# Substitutions in a minibinder against arsenate reductase

The target is arsenate reductase from a Planctomycetota bacterium, possibly a single domain of it.

Target sequence: MDNVFIHLGTCNTCKKIWQQLGAKAQKKLTQRELKSAPLKPGEVDALKKLAGSYEALFSRRSQQIKKLGLDVKSFGEKDFRKYILEHYSFLKRPVVVVDGNIFIGNAKAAVDGAKAAL

Starting binder: DVIILKFLVTAELVEKDRSKKPAAARIFFFDEEGNAAARLAKMDGKRTRPITVLLEDVPYRITAIGEYKDGKQEDLDFKIRLRRIPND

Computed backbone of the complex, before any changes:
Amino acid sequence: MDNVFIHLGTCNTCKKIWQQLGAKAQKKLTQRELKSAPLKPGEVDALKKLAGSYEALFSRRSQQIKKLGLDVKSFGEKDFRKYILEHYSFLKRPVVVVDGNIFIGNAKAAVDGAKAAL
Amino acid sequence: DVIILKFLVTAELVEKDRSKKPAAARIFFFDEEGNAAARLAKMDGKRTRPITVLLEDVPYRITAIGEYKDGKQEDLDFKIRLRRIPND
């Protein structure tokens, strides 16, 4: 997993970030849309190596947390991995990988950092 | 209004003499909002080459691990130094 923009097509924040990253990113990065092309277990494990943990990849804002009654405070790495594989909403969005550098989420520093890494 | 700060970042291997050294340190940045980034910095001896990192003016947890050319990772002790530099 390298030089990718991992997003959800219905995510307006992801769309805005893609435009903010600019033409250089759009030429260099391949888009991976999570609904049409869900991540395989090996791909999630590759992202974990870049991010340092499955927790860093896990979205605490997923509506599935409430729907499934999950107690995220009790989660270990196996739990984070399990749920990221079960439903696309458990992966933080966007995930940007630039030459082995990973930037996760929508904070301005993450977006500007990804842009600077291009 | 979000304030972005620029830092020069290095990681120095604390470990005593080693016969094998990692090719790089992977440096992880986590903020309180759950945003995360990781940067790969090439080793030059016991210290990485410096990298420029953009951070918000908020608390971060910053950690590092060693990484070899084949991508194998090793939990090694690093001392991480940040030096603020001008944004211009």
């Amino acid at each position: 997993m390298d030089n990718v923009f991992i997003h959800l097509g219905t995510c307006n924040t992801c769309k805005k970030i893609w435009q903010q990253l600019g033409a250089k990113a759009q030429k260099k990065l391949t888009q991976r849309e999570l609904k049409s092309a869900p991540l395989k277990p090996g791909e999630v494990d590759a992202l974990k190596k870049l991010a340092g943990s499955y927790e860093a990849l896990f979205s605490r804002r997923s509506q599935q947390i409430k729907k499934l009654g999950l107690d995220v405070k009790s989660f270990g790495e196996k739990d984070f991995r399990k749920y990221i594989l079960e439903h696309y909403s458990f992966l933080k969005r966007p995930v940007v990988v630039v030459d082995g550098n990973i930037f996760i989420g929508n904070a301005k520093a993450a977006v500007d950092g990804a842009k600077a890494a291009l | 209004d979000v304030i972005i700060l620029k830092f020069l970042v290095t990681a120095e291997l604390v470990e005593k003499d080693r016969s094998k050294k990692p090719a790089a340190a992977r440096i992880f940045f986590f903020d309180e909002e759950g945003n995360a980034a990781a940067r790969l910095a090439k080793m030059d001896g016991k210290r990485t080459r410096p990298i420029t990192v953009l951070l918000e003016d908020v608390p971060y947890r910053i950690t590092a691990i060693g990484e070899y050319k084949d991508g194998k990772q090793e939990d090694l002790d690093f001392k991480i130094r940040l030096r603020r530099i001008p944004n211009d």

Every structure and binding effect described here is computed, not measured.

## The central strand and its flanks

What happens when the binder changes R to G at position 26 and A to I at position 38?

Prediction: The variant comes out far behind the starting design, the initial incumbent. Binder R26 originally rests on target L50 and hydrogen bonds to the backbone of target G100, while A38, in the third strand, pairs backbones with target I102. The variant has no reliable placement, so its contacts are unknown.

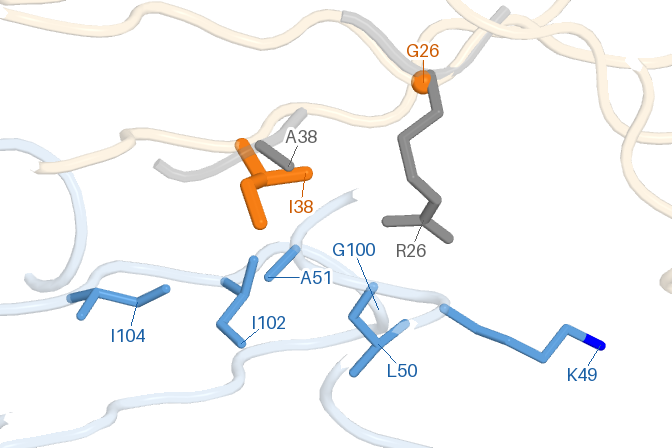
R to G at position 26 and A to I at position 38 overlay the earlier pose, with old side chains gray, new ones orange and target residues, including L50, G100 and I102, blue. These views use one predicted model apiece and draw its polar contacts as dashes; the text goes by what most predictions agree on, which may be fewer bonds.

What about A to Q at position 38 with R to V at position 39?

Prediction: This pair is computed to be strongly unfavorable. Binder Q38 bonds to the backbones of target L50 and I102, but the backbone pairing disappears. V39 loses arginine's hydrogen bond to target N101 and its packing on target F103. Both changes may loosen the strand.

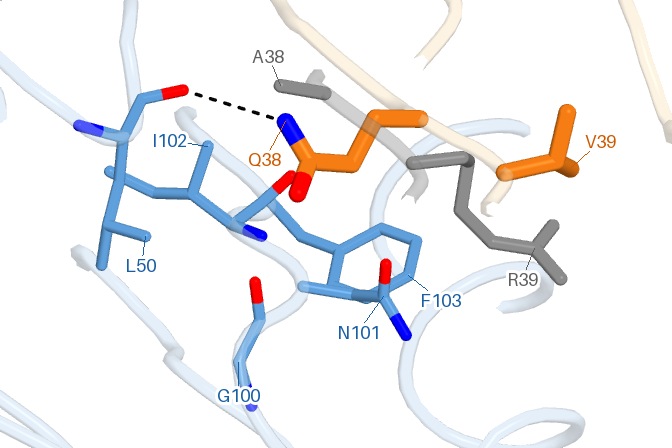
A to Q at position 38 and R to V at position 39 appear with target N101, I102 and F103.

How do A to V at position 38, E to V at position 56 and Y to H at position 60 fare?

Prediction: They come out far behind. Binder E56 originally bonds to the backbones of target K108 and A109, which a valine side chain cannot do, while Y60 only grazes target A109. Without a dependable pose, the cause stays open.

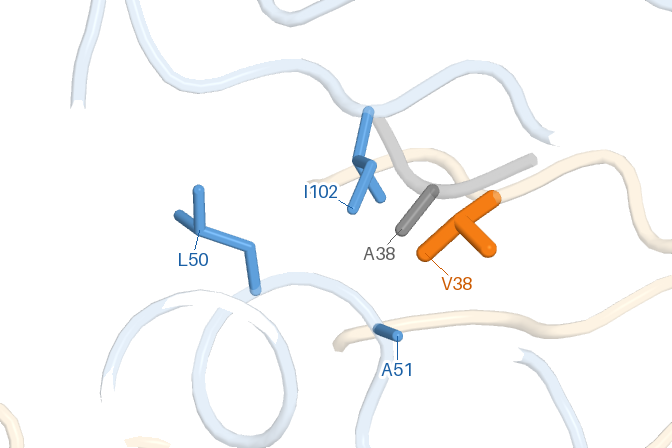
A to V at position 38 appears with target L50, A51 and I102.

What follows from F to P at position 28 and L to M at position 54?

Prediction: The computed effect is very unfavorable. In the incumbent, F28 covers target A51 and G52, and L54 meets target D112. The variant cannot be placed confidently, perhaps because proline, lacking a backbone NH, distorts the second strand.

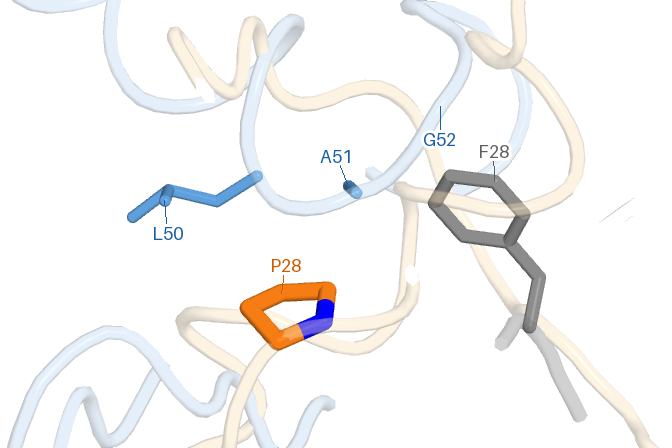
F to P at position 28 overlays the earlier pose beside target A51 and G52.

How does the binder respond to L to R at position 54 and Q to G at position 73?

Prediction: It comes out far behind. Binder R54 still touches target D112 but gains no salt bridge. G73 gives up glutamine's packing and backbone hydrogen bond at target K49, apparently without compensation.

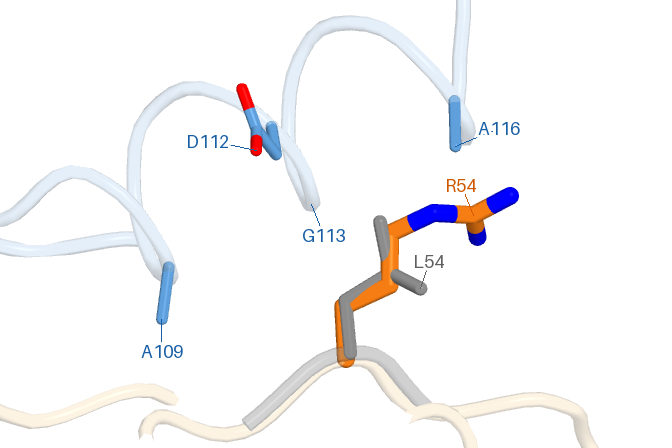
L to R at position 54 appears with target D112, G113 and A116.

What about V to T at position 2, R to P at position 26 and A to G at position 37?

Prediction: The set is computed to be highly unfavorable. The original residues touch target K108, L50 and F103, respectively, and no trustworthy pose remains. Proline and glycine both tend to destabilize strands, which may contribute.

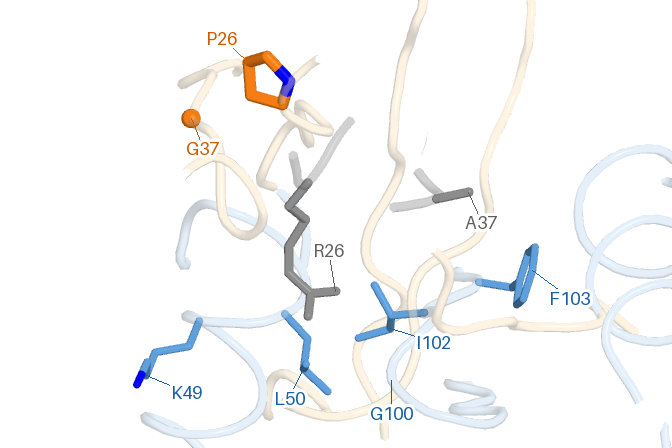
R to P at position 26 and A to G at position 37 overlay the earlier pose near target L50 and F103.

## The helix contacts and the rim

What comes of I to L at position 4 and F to R at position 30?

Prediction: The variant comes out ahead and becomes the incumbent. Binder L4 keeps the contacts with target K108 and A109 and also reaches target D112. R30 retains packing on target A56 and adds a salt bridge to target E55. These gains plausibly outweigh lost contacts elsewhere, at target I104 and the backbone of target K108.

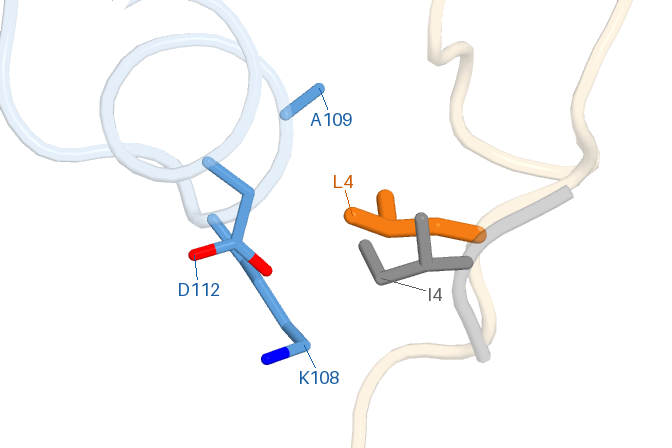
I to L at position 4 appears with target K108, A109 and D112.

How do L to R at position 55 and Q to K at position 73 compare?

Prediction: They come out far behind. Binder position 55 remains marginal to the interface. K73 still touches target K49, but both it and binder G71 lack the earlier hydrogen bonds there. Repulsion between the lysines may also matter.

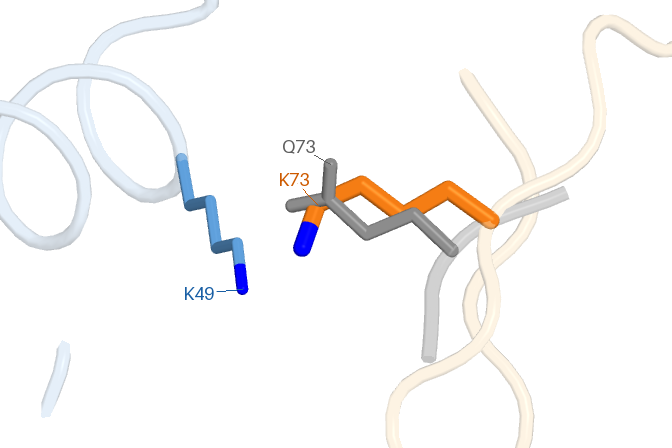
Q to K at position 73 appears with target K49.

What happens with L to I at position 40 and T to E at position 52?

Prediction: The pair is computed to be favorable and is carried forward. Binder I40 keeps the backbone hydrogen bond to target N101, and position 52 has no lasting contact before or after. Binder R26 gains a bond to the backbone of target L50, but the substituted residues' own contacts do not explain the gain.

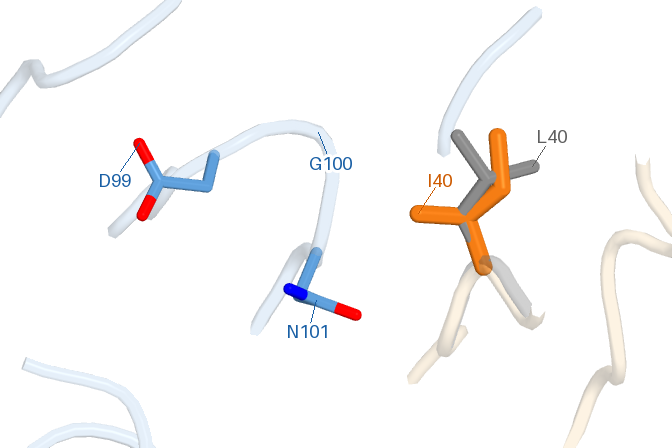
L to I at position 40 appears with target D99, G100 and N101.

What about R to Y at position 26 and Q to Y at position 73?

Prediction: This variant comes out far behind. The incumbent's R26 and Q73 bond to the target backbone at K49, L50 and G100. Rigid rings may be unable to reproduce those bonds, though the variant's placement is uncertain.

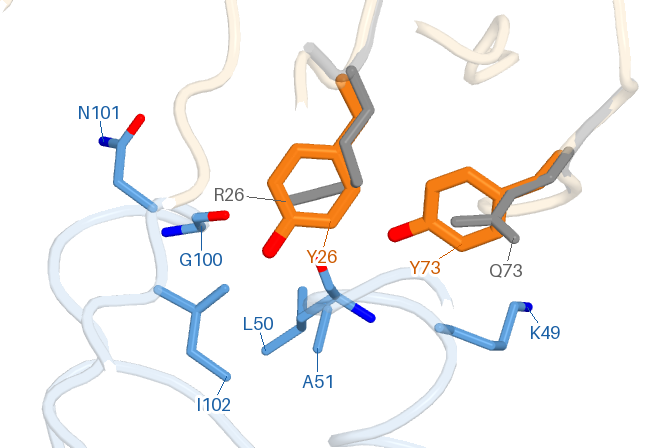
R to Y at position 26 and Q to Y at position 73 overlay the earlier pose near target K49, L50 and G100.

What follows from D to Q at position 1, L to I at position 4 and V to A at position 14?

Prediction: The result is about level, and the incumbent stays. Binder positions 1 and 14 make no stable target contact. I4 loses target D112 and binder R26 loses its bond to target L50, suggesting neither contact is essential.

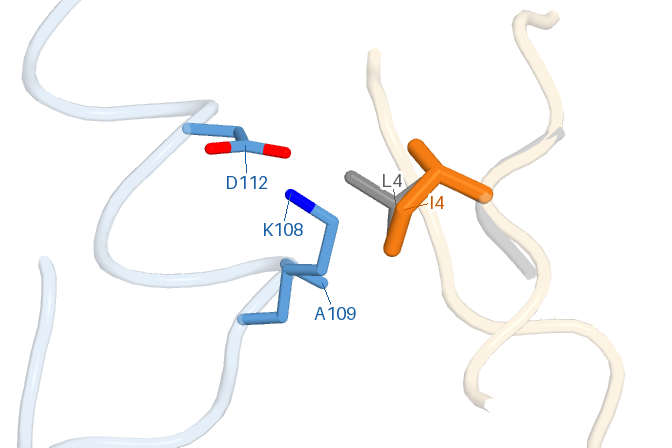
L to I at position 4 appears with target K108, A109 and D112.

How do R to L at position 26 and Q to M at position 73 fare?

Prediction: They are computed to be strongly unfavorable. No convincing pose emerges, possibly because these nonpolar side chains cannot replace the hydrogen bonds that arginine and glutamine donate to the target backbone.

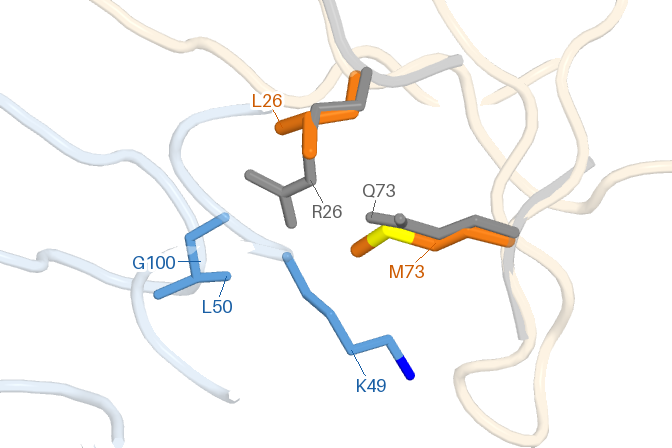
R to L at position 26 and Q to M at position 73 overlay the earlier pose near target K49, L50 and G100.

What comes of L to M at position 4 and E to K at position 56?

Prediction: The pair comes out far behind. Binder M4 keeps target A109 but loses target K108 and D112. K56 touches target A109 as glutamate does, but its positive charge may sit poorly near target K108.

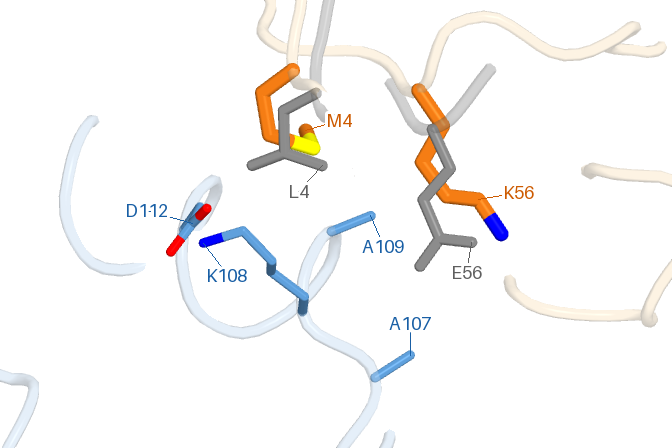
L to M at position 4 and E to K at position 56 appear with target K108, A109 and D112.

## The paired strands and their neighbors

What happens with R to K at position 26 and A to E at position 36?

Prediction: The computed effect is very unfavorable. The variant has no reliable pose. Lysine keeps the charge but may miss arginine's bonds to target L50 and G100, while glutamate may crowd the site where binder A36 pairs with target I104.

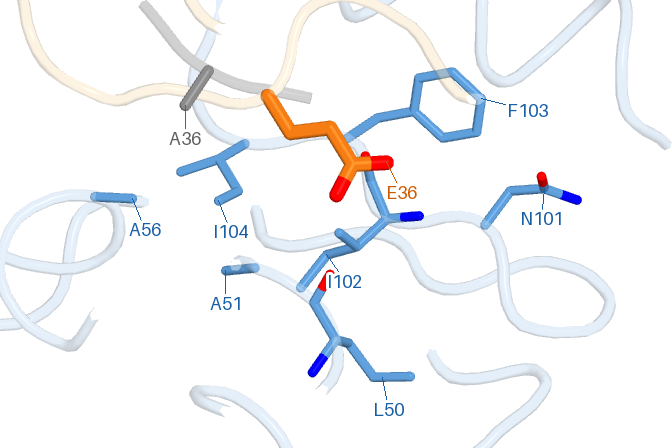
A to E at position 36 overlays the earlier pose near target A56 and I104.

What about A to V at position 38 and L to N at position 55?

Prediction: The variant comes out far behind. Binder V38 keeps its backbone pairing and adds packing on target L50, A51 and I102, while N55 loses a glancing contact with target A109. The pose shifts: binder E33 gains a salt bridge to target R61, but binder V2 and L4 lose packing on target K108, and L4 on target A109 too. Extra bulk at position 38 may push the binder out of place.

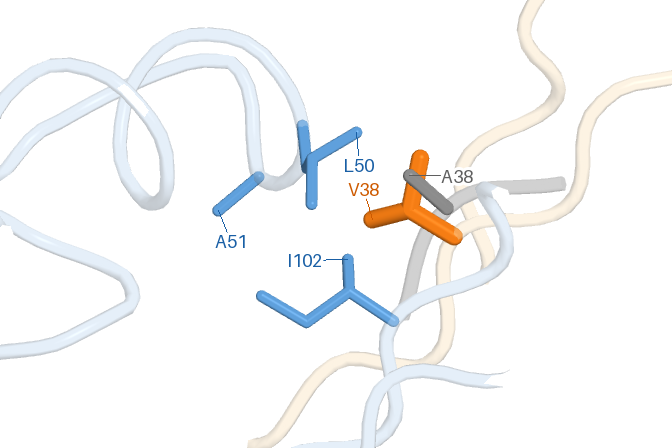
A to V at position 38 appears with target L50, A51 and I102.

How do R to K at position 26 and Q to S at position 73 compare?

Prediction: They are computed to be highly unfavorable. The binder's placement is again uncertain. Lysine lacks arginine's branched array of hydrogen bond donors, and serine may be too short to reach the backbone of target K49.

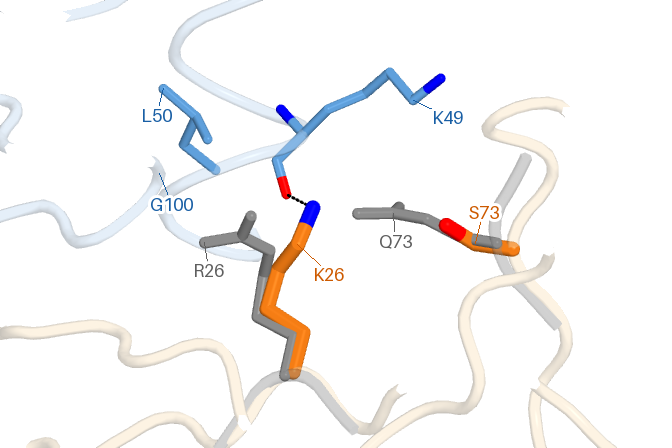
R to K at position 26 and Q to S at position 73 appear with target K49, L50 and G100.

What follows from A to S at position 36, A to F at position 37 and R to M at position 39?

Prediction: This variant comes out ahead and becomes the incumbent. Binder S36 preserves the pairing with target I104. F37 packs against target F103, and M39 against target N101 and F103, although hydrogen bonds from position 39 to target N101 and from R26 to target L50 disappear. Fuller nonpolar cover of target F103 is a plausible reason, but no substitution is tested alone.

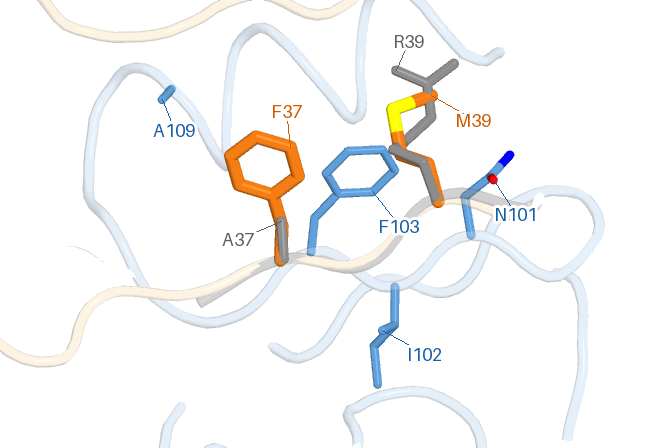
A to F at position 37 and R to M at position 39 appear with target N101 and F103.

What comes of L to I at position 4, E to D at position 33 and M to R at position 39?

Prediction: The set is computed to be roughly neutral, so the incumbent stays. Binder I4 loses target D112, position 33 has no steady contact either way, and R39 restores the hydrogen bond to target N101. Methionine therefore seems dispensable, unless the effects cancel.

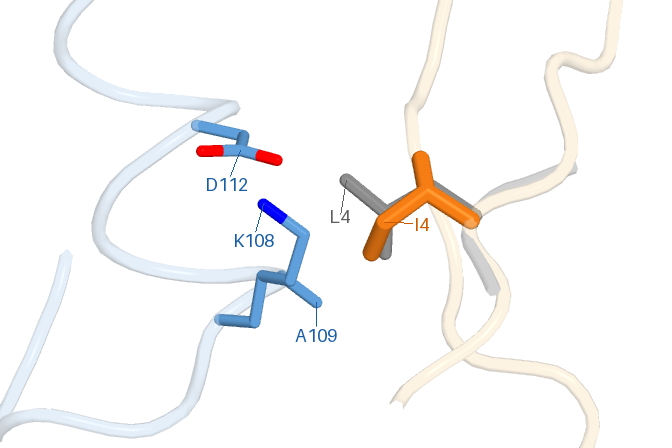
L to I at position 4 appears with target K108, A109 and D112.

## The whole interface

The best design comes out far ahead of the start in the prediction, with a confidently modelled interface. It carries the new residues L4, R30, S36, F37, M39, I40 and E52.

Best binder: DVILLKFLVTAELVEKDRSKKPAAARIFFRDEEGNSFAMIAKMDGKRTRPIEVLLEDVPYRITAIGEYKDGKQEDLDFKIRLRRIPND

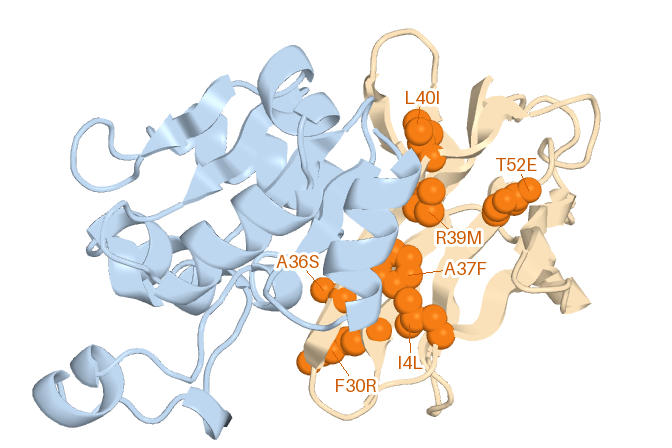
The final complex shows the target in pale blue and the binder in pale orange, with side chains that differ from the start as orange spheres.

The predictions favor a binder strand that pairs with target I102 and I104 through small residues: alanine at position 38, and alanine or serine at 36. They favor designs with F37 and a long side chain, methionine or arginine, at 39 over target F103. On the flanks, they favor R30 near target E55, and leucine or isoleucine at position 4 against target K108 and A109.

They also favor keeping binder R26 and Q73 for hydrogen bonds to the target backbone, along with F28, L54 and E56. Variants with extra bulk at 38, proline in the second strand, or lysine at 56 or 73 all come out far behind. Because every variant combines substitutions, these preferences for individual positions remain inferences.